Client: My target is a STAS domain-containing protein from Leptospiraceae: MEIKDLDYNIQYDEATKTVKFTGSIRLQNLPAYEPIKLFLRDVAKLCQGALLTMDFRELQFVNSSGITTLSMFIIDSRKSATYQIKIKGSLNVSWQSKSLSNFKKLWDQVVLEIS

My starting nanobody is: EVQLLESGGGLVQPGGSLRLSCAASGFYFIIFAMSWVRQAPGKGPEWVSGIGNLDGSTYYADSVQGRFTISRDNSKNTLYLQMNSLRAEDTAVYYCARVDMDYYDSSRFQYTIDSRGQGTLVTVSS

Here is the predicted structure of the unmutated complex.
């Protein structure tokens, strides 16, 4: 499963149950993020009873609507509680040093692996 | 249903201070960036300040930089604007707004009517 754009890529690997984000996501508004929201919902269906890894290490930028979209996915995942989430991040990517630890505030069972 | 209720406006002399509050309900406050927008009589809306979702990063229009401070208390679902060194040109209706677009790029700023409150009037006059 993949969303491919000129500026970013989102790819799910079933073998590792990993969704990898690369590039820069700067969609205009919240409605523009609907395809990404639906993609993550479909990935979650494939990870029932398992650990979903969300790999942000190569996502160099995401705007505030994108952070809202990712945050909603974490909240929805907590409400369903049918899979666990691990987040891979990088301290060298500026948005991540400010935002990734806050995902754990939305759901305390999220595992953070930040390097 | 998104609800945003502004308060704290009033009449103040030049050089004075006011603190605006915005009580939010009907949505997950913490995951949205928030902003203050003002509209002076006979003018279009002007973005004043924004504050980031989760991380609390703050941004200001040049006209208010150094005089105004935006803050949020996520445990109380409340947005604040501390306004110091007020000037006559700060007279406006001030609106609390939920950001549906990237708030720190004012050329892209947008909000819907159901993503802002009814406003609170600030009058700066001697």
């Amino acid at each position: 499963m993949e969303i491919k754009d000129l500026d970013y890529n989102i790819q799910y690997d079933e073998a590792t149950k990993t969704v990898k984000f690369t590039g820069s996501i700067r969609l205009q508004n919240l409605p523009a993020y609907e395809p990404i929201k639906l993609f993550l919902r479909d990935v979650a269906k494939l990870c029932q009873g398992a650990l979903l890894t969300m790999d942000f290490r190569e996502l160099q930028f995401v705007n505030s609507s994108g952070i809202t979209t990712l945050s909603m996915f974490i909240i929805d995942s907590r409400k369903s509680a049918t899979y666990q989430i691990k987040i891979k991040g990088s301290l060298n990517v500026s948005w991540q040093s400010k935002s990734l630890s806050n995902f754990k505030k939305l759901w305390d069972q999220v595992v953070l692996e930040i390097s | 249903e998104v609800q945003l209720l502004e308060s704290g406006g009033g009449l103040v002399q030049p050089g004075g201070s006011l603190r605006l509050s915005c009580a939010a309900s009907g949505f997950y406050f913490i995951i949205f960036a928030m902003s203050w927008v003002r509209q002076a009589p006979g003018k279009g809306p002007e973005w004043v300040s924004g504050i980031g979702n989760l991380d609390g990063s703050t941004y200001y229009a040049d006209s208010v930089q150094g005089r105004f401070t935006i803050s949020r208390d996520n445990s109380k679902n409340t947005l604040y604007l501390q306004m110091n060194s007020l000037r006559a040109e700060d007279t406006a209706v001030y609106y609390c707004a939920r950001v549906d677009m990237d708030y720190y790029d004012s050329s892209r700023f947008q909000y819907t009517i159901d993503s802002r409150g009814q406003g609170t009037l600030v009058t700066v006059s001697s």

Where do they meet?

Consultant: The target offers a helical face, including S64, S65, T68, M72, I75, F103 and L106, beside loop residues R26 to N29, F61 and N63. The nanobody's CDR1 and CDR2 lie against the helices, while CDR3 reaches toward the loops. Numbering is sequential along each chain, not an antibody scheme. All structures and effects on binding here are computed, not measured.

Client: What does the first mutant do, with I31Q/M101H in CDR1 and CDR3?

Consultant: It is predicted to weaken binding. Binder I31 rests against target T68, S71, M72 and L106, and binder M101 against target Q28. With both made polar, the nanobody has no reliable placement, and neither swap can be blamed alone.

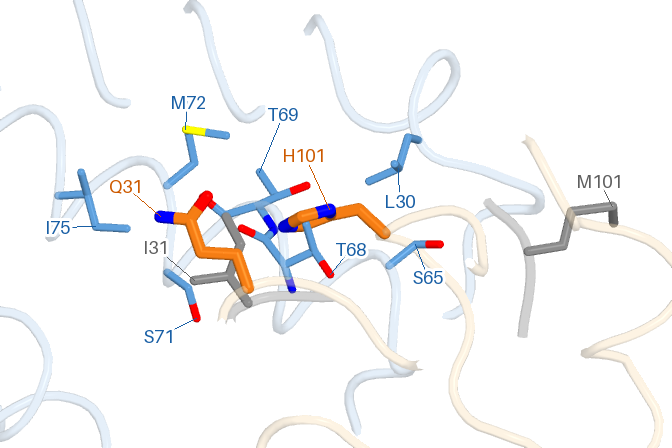
I31Q/M101H overlaid on the earlier pose near target S65, T68 and M72, with old side chains gray, new ones orange and target residues blue. Throughout, dashed lines are the polar contacts of just the one model drawn; the description keeps to bonds found in a majority of the models.

Client: And I31N by itself?

Consultant: The modelled interaction gets weaker. No dependable pose emerges, but a small amide is probably a poor substitute for isoleucine beside the target's hydrophobic M72 and L106.

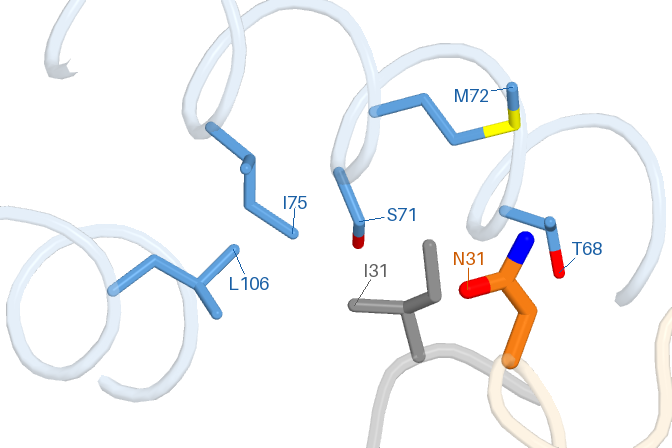
I31N beside target T68, M72 and L106.

Client: What about Y104W in CDR3?

Consultant: That is expected to hurt. The tyrosine leans on target F61. Tryptophan is also aromatic, but its larger ring may not fit; the pose is too uncertain to tell.

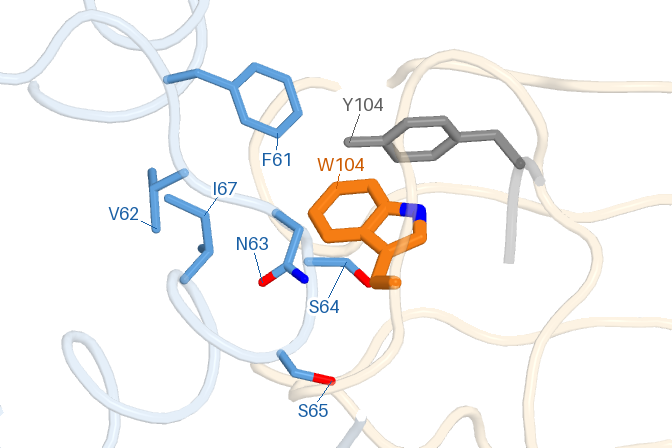
Y104W overlaid on the earlier pose near target F61 and N63.

Client: How does N53Y in CDR2 fare?

Consultant: This mutant is expected to be a weaker binder. Binder N53 hydrogen-bonds to target T68 and the backbone of S64 while touching I67. The mutant cannot be placed with confidence, perhaps because a bulky ring cannot reproduce that compact polar bridge.

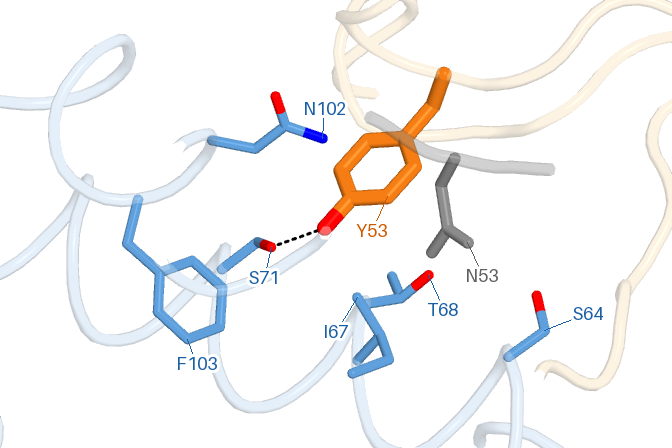
N53Y among target S64, I67 and T68.

Client: What if D55R reverses a charge in CDR2?

Consultant: It is predicted to impair binding. Binder D55 lies against target K98, so arginine would bring two positive charges together. Repulsion is plausible, though there is no trustworthy pose to show it.

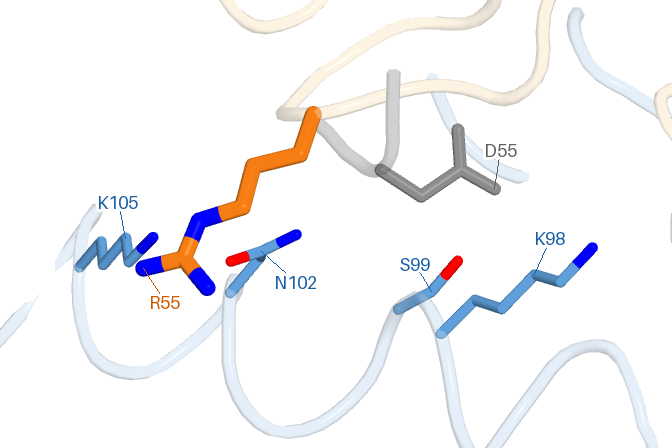
D55R overlaid on the earlier pose near target K98 and K105.

Client: And N53F/D102G, across CDR2 and CDR3?

Consultant: The pair is expected to hurt, and leaves the pose unresolved. Phenylalanine cannot make the asparagine's side-chain hydrogen bonds. Binder D102 only grazes target Q28, N63 and S64, but glycine could loosen CDR3, so either swap may contribute.

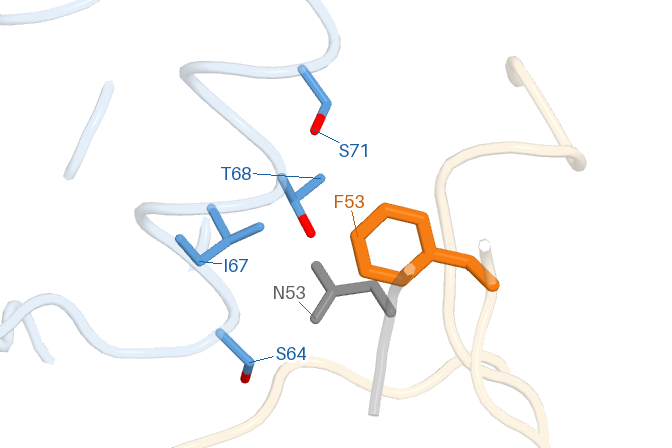
N53F near target S64, I67 and T68.

Client: What comes of S57T/F109V, also in CDR2 and CDR3?

Consultant: The modelled interaction gets much stronger, making this the best design so far. The contacts do not explain it: binder position 57 just brushes target K98 with either side chain, and binder position 109 has no lasting target contact before or after. Both swaps carry forward, their contributions unseparated.

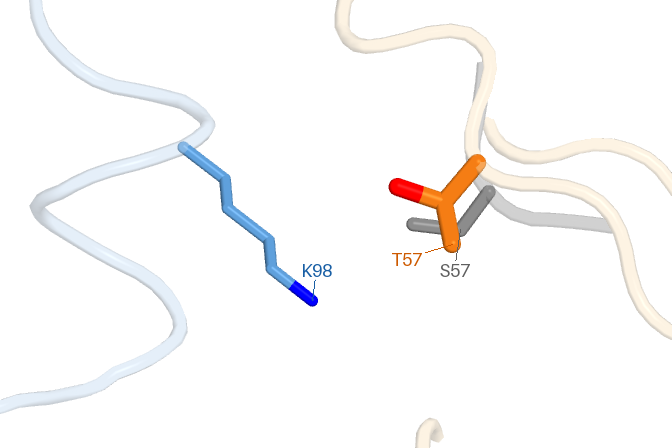
S57T beside target K98.

Client: On that background, what does D100N/Y111F do in CDR3?

Consultant: It is predicted to strengthen binding greatly, and both swaps stay. Binder D100 touches target N29 and hydrogen-bonds to S65. The new asparagine bonds to the target backbone at L27, Q28 and S65, and also to S64 and the S65 side chain. Binder D102 gains contact with target R26 as well.

An amide can donate hydrogen bonds where aspartate only accepts them, which may explain the richer network. Binder position 111 makes no steady contact either way, but an indirect contribution remains possible.

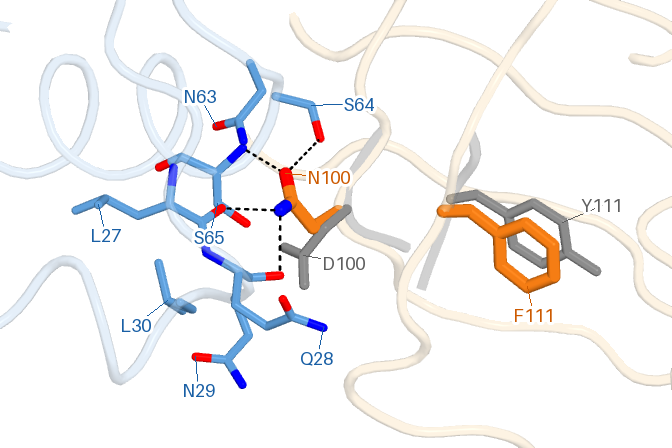
D100N/Y111F with target L27, Q28, S64 and S65.

Client: What about Y28I in CDR1?

Consultant: It is expected to help, and joins the best design so far. The tyrosine, which hydrogen-bonds to target K79 in the starting design, by now only rests on target I75. Isoleucine reaches both M72 and I75 on the target, suggesting that a branched aliphatic side chain fits this greasy patch better.

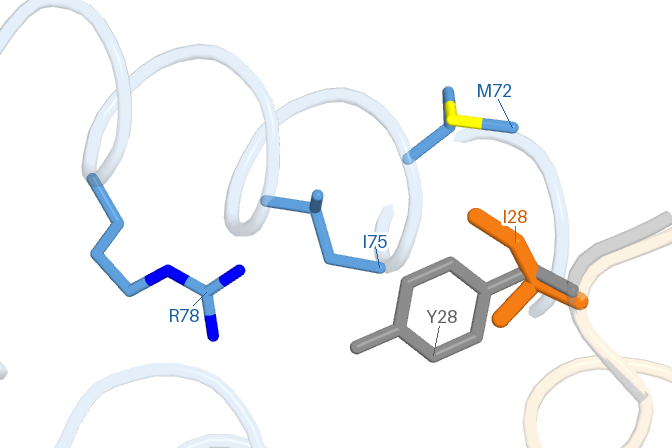
Y28I near target M72, I75 and R78.

Client: How does I31M/D102R compare with that?

Consultant: It is expected to be a far weaker binder, with no settled pose. In the best design so far, binder I31 nestles among target T68, S71, M72, I75 and L106, while binder D102 forms a salt bridge with target R26 and touches F61. Arginine would turn that attraction into repulsion, and flexible methionine may fit less snugly.

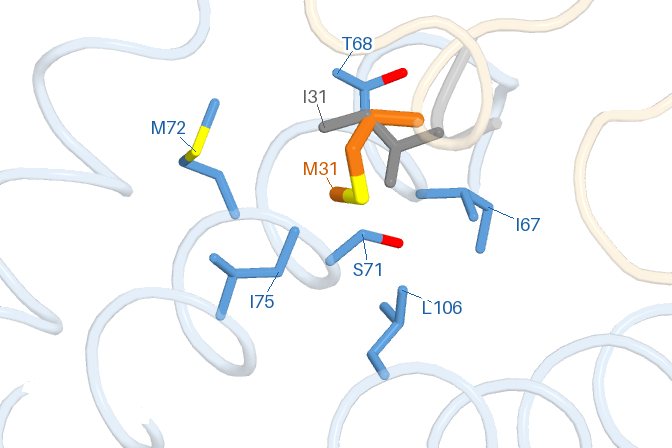
I31M overlaid on the earlier pose near target M72, I75 and L106.

Client: And L54K in CDR2?

Consultant: This single swap is predicted to impair binding severely. Binder L54 sits against target N102, F103 and L106. The mutant's placement is uncertain, but burying a charge on this largely hydrophobic surface is probably costly.

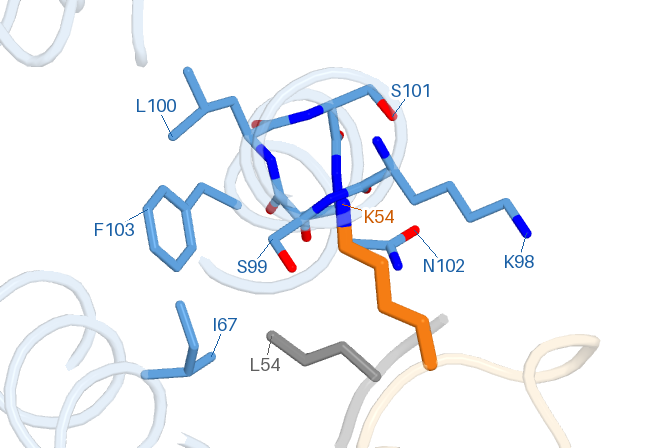
L54K overlaid on the earlier pose near target K98, N102 and F103.

Client: What happens with I28M/D102P?

Consultant: The modelled interaction gets much weaker, and no convincing pose remains. Proline removes the charge that pairs with target R26 and constrains the CDR3 backbone. Methionine might also disturb the fit against target M72 and I75, so the cause is not isolated.

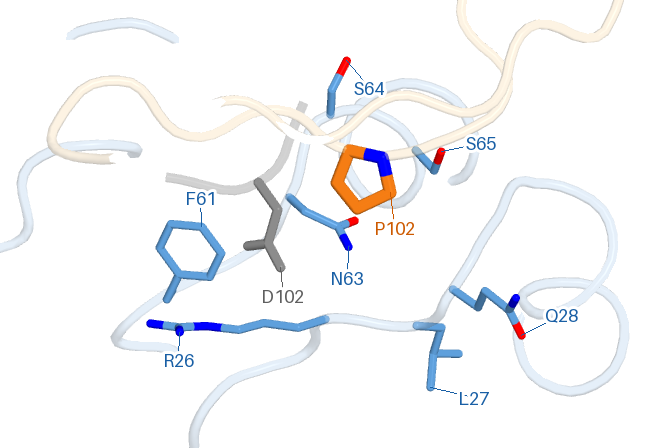
D102P near target R26 and F61.

Client: What does N100T do?

Consultant: Predicted binding is about unchanged, and the best design so far keeps asparagine. Threonine touches target N29 and S65 and retains a hydrogen bond to S65, but loses the bonds to the target backbone and S64. Its packing may compensate, since fewer hydrogen bonds bring no clear penalty here.

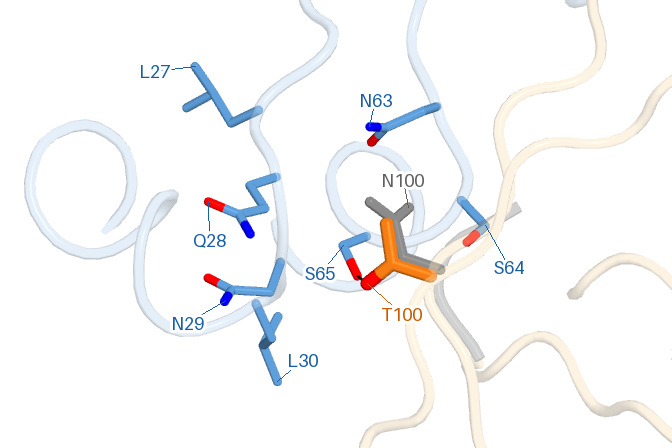
N100T beside target N29, S64 and S65.

Client: And I28F/L54T?

Consultant: Together they are predicted to weaken binding. Phenylalanine keeps target I75 but loses M72. Threonine trades leucine's packing for a hydrogen bond to target S99 and, through its own backbone, another to target N102. Binder T112 also gains one to the backbone of target Q28. These polar gains apparently fail to repay the lost hydrophobic contact.

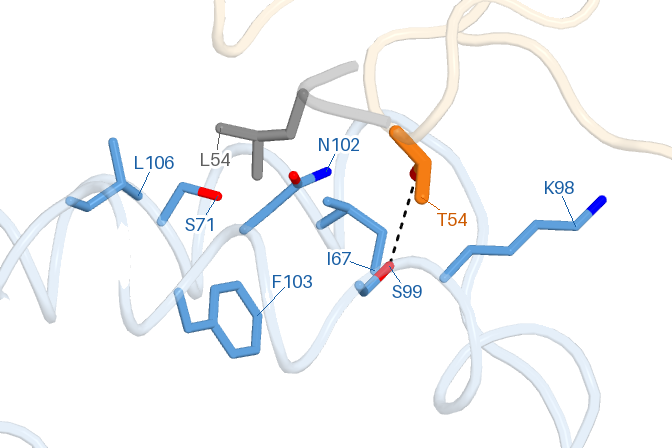
L54T near target S99, N102 and F103.

Client: How about I28K/L54E?

Consultant: That is expected to hurt badly. Both swaps put charges where the binder meets hydrophobic target residues, M72 and I75 for one, F103 and L106 for the other. Stripping water from those charges is a likely cost, although the new contacts cannot be established.

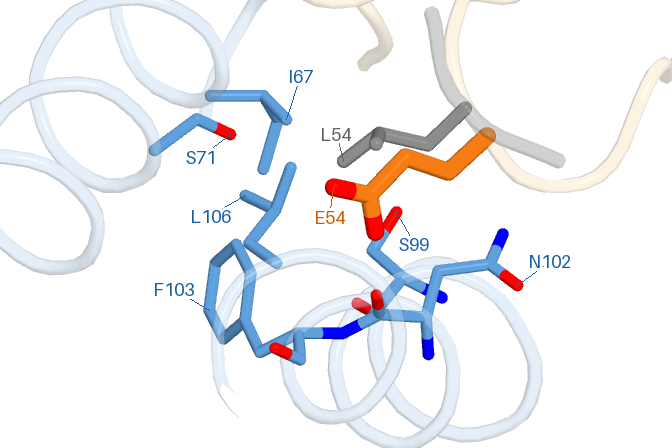
L54E overlaid on the earlier pose near target F103 and L106.

Client: What is the outcome for N100S?

Consultant: The modelled interaction gets weaker. Of asparagine's network, serine keeps only a hydrogen bond to target S65. It also lacks threonine's methyl group and packing, which may be why the two differ.

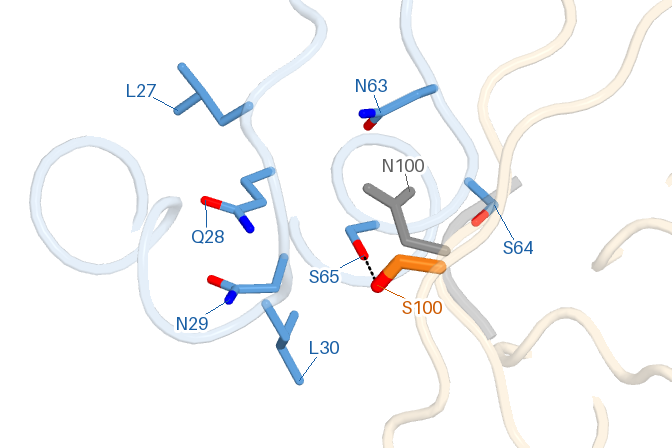
N100S near target L27, Q28 and S65.

Client: And N100Q?

Consultant: It is expected to be a weaker binder. Glutamine still bonds to target S65 and the backbone of L27 and Q28, and touches N63 and S65. However, it loses the bonds to target S64 and the S65 backbone, so its extra carbon probably shifts the amide too far.

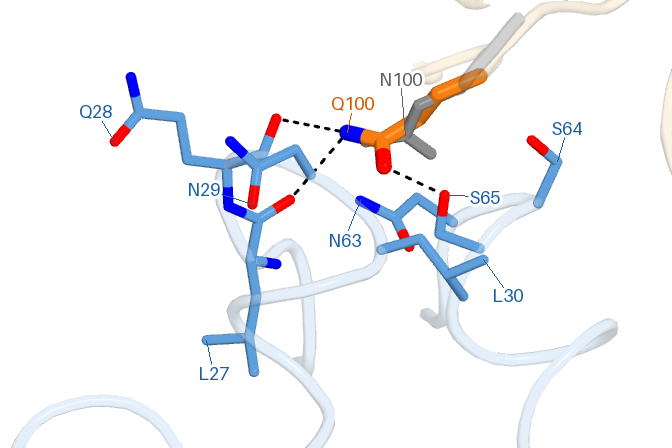
N100Q among target L27, Q28, N63 and S65.

Client: What about N100T/D102Y?

Consultant: It is predicted to weaken binding sharply, with no reliable pose. Because N100T alone changes little, D102Y is the likely cause, at least alongside threonine. Tyrosine cannot replace the salt bridge to target R26.

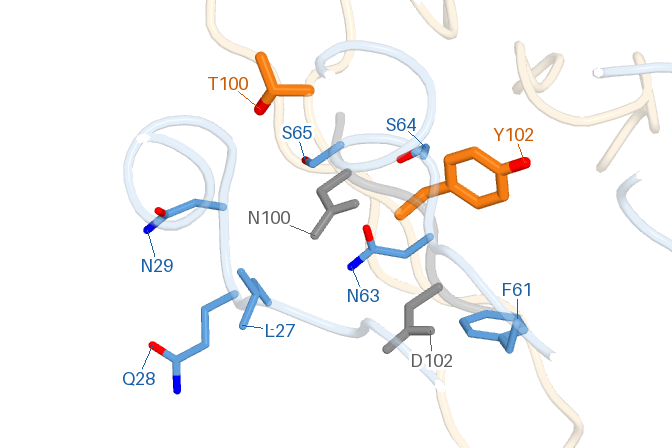
N100T/D102Y near target Q28, F61 and S65.

Client: Which design is best overall?

Consultant: The one carrying Y28I/S57T/D100N/F109V/Y111F, which is expected to be a far stronger binder than the start and has a confidently predicted interface. Its sequence is: EVQLLESGGGLVQPGGSLRLSCAASGFIFIIFAMSWVRQAPGKGPEWVSGIGNLDGTTYYADSVQGRFTISRDNSKNTLYLQMNSLRAEDTAVYYCARVNMDYYDSSRVQFTIDSRGQGTLVTVSS

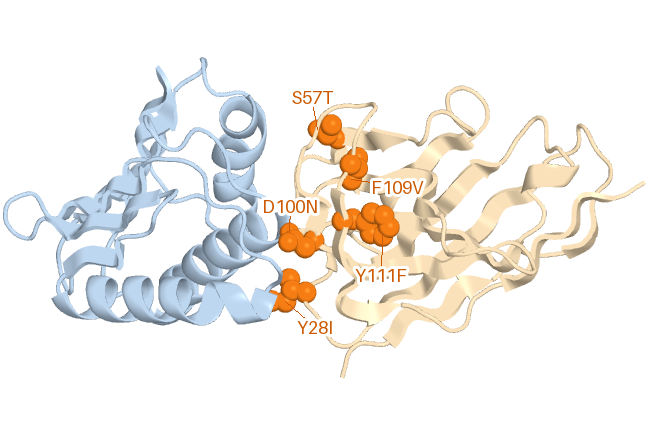
The final complex, with the target pale blue, the binder pale orange and side chains that differ from the start as orange spheres.

Client: So what does this target want from a binder?

Consultant: The predictions favor aliphatic side chains against the helices: binder I28 and I31 on target M72 and I75, and binder L54 on target F103 and L106. Nearby, binder F32 covers target L30 and T68, compact polar N53 bridges target S64 and T68, and acidic D55 faces target K98.

In CDR3, they favor asparagine at binder position 100 to engage the target backbone, with threonine about as good, and aspartate at 102 opposite target R26. Between these, the backbone of binder M101 bonds to target S64. S57T/F109V is favored as a pair, for reasons the contacts leave open.

They argue against an amide at binder position 31, aromatic rings at 53, charge at 54, arginine at 55, serine or glutamine at 100 and tryptophan at 104. Losing the acid at 102 also looks unfavorable, though that evidence comes entirely from paired swaps.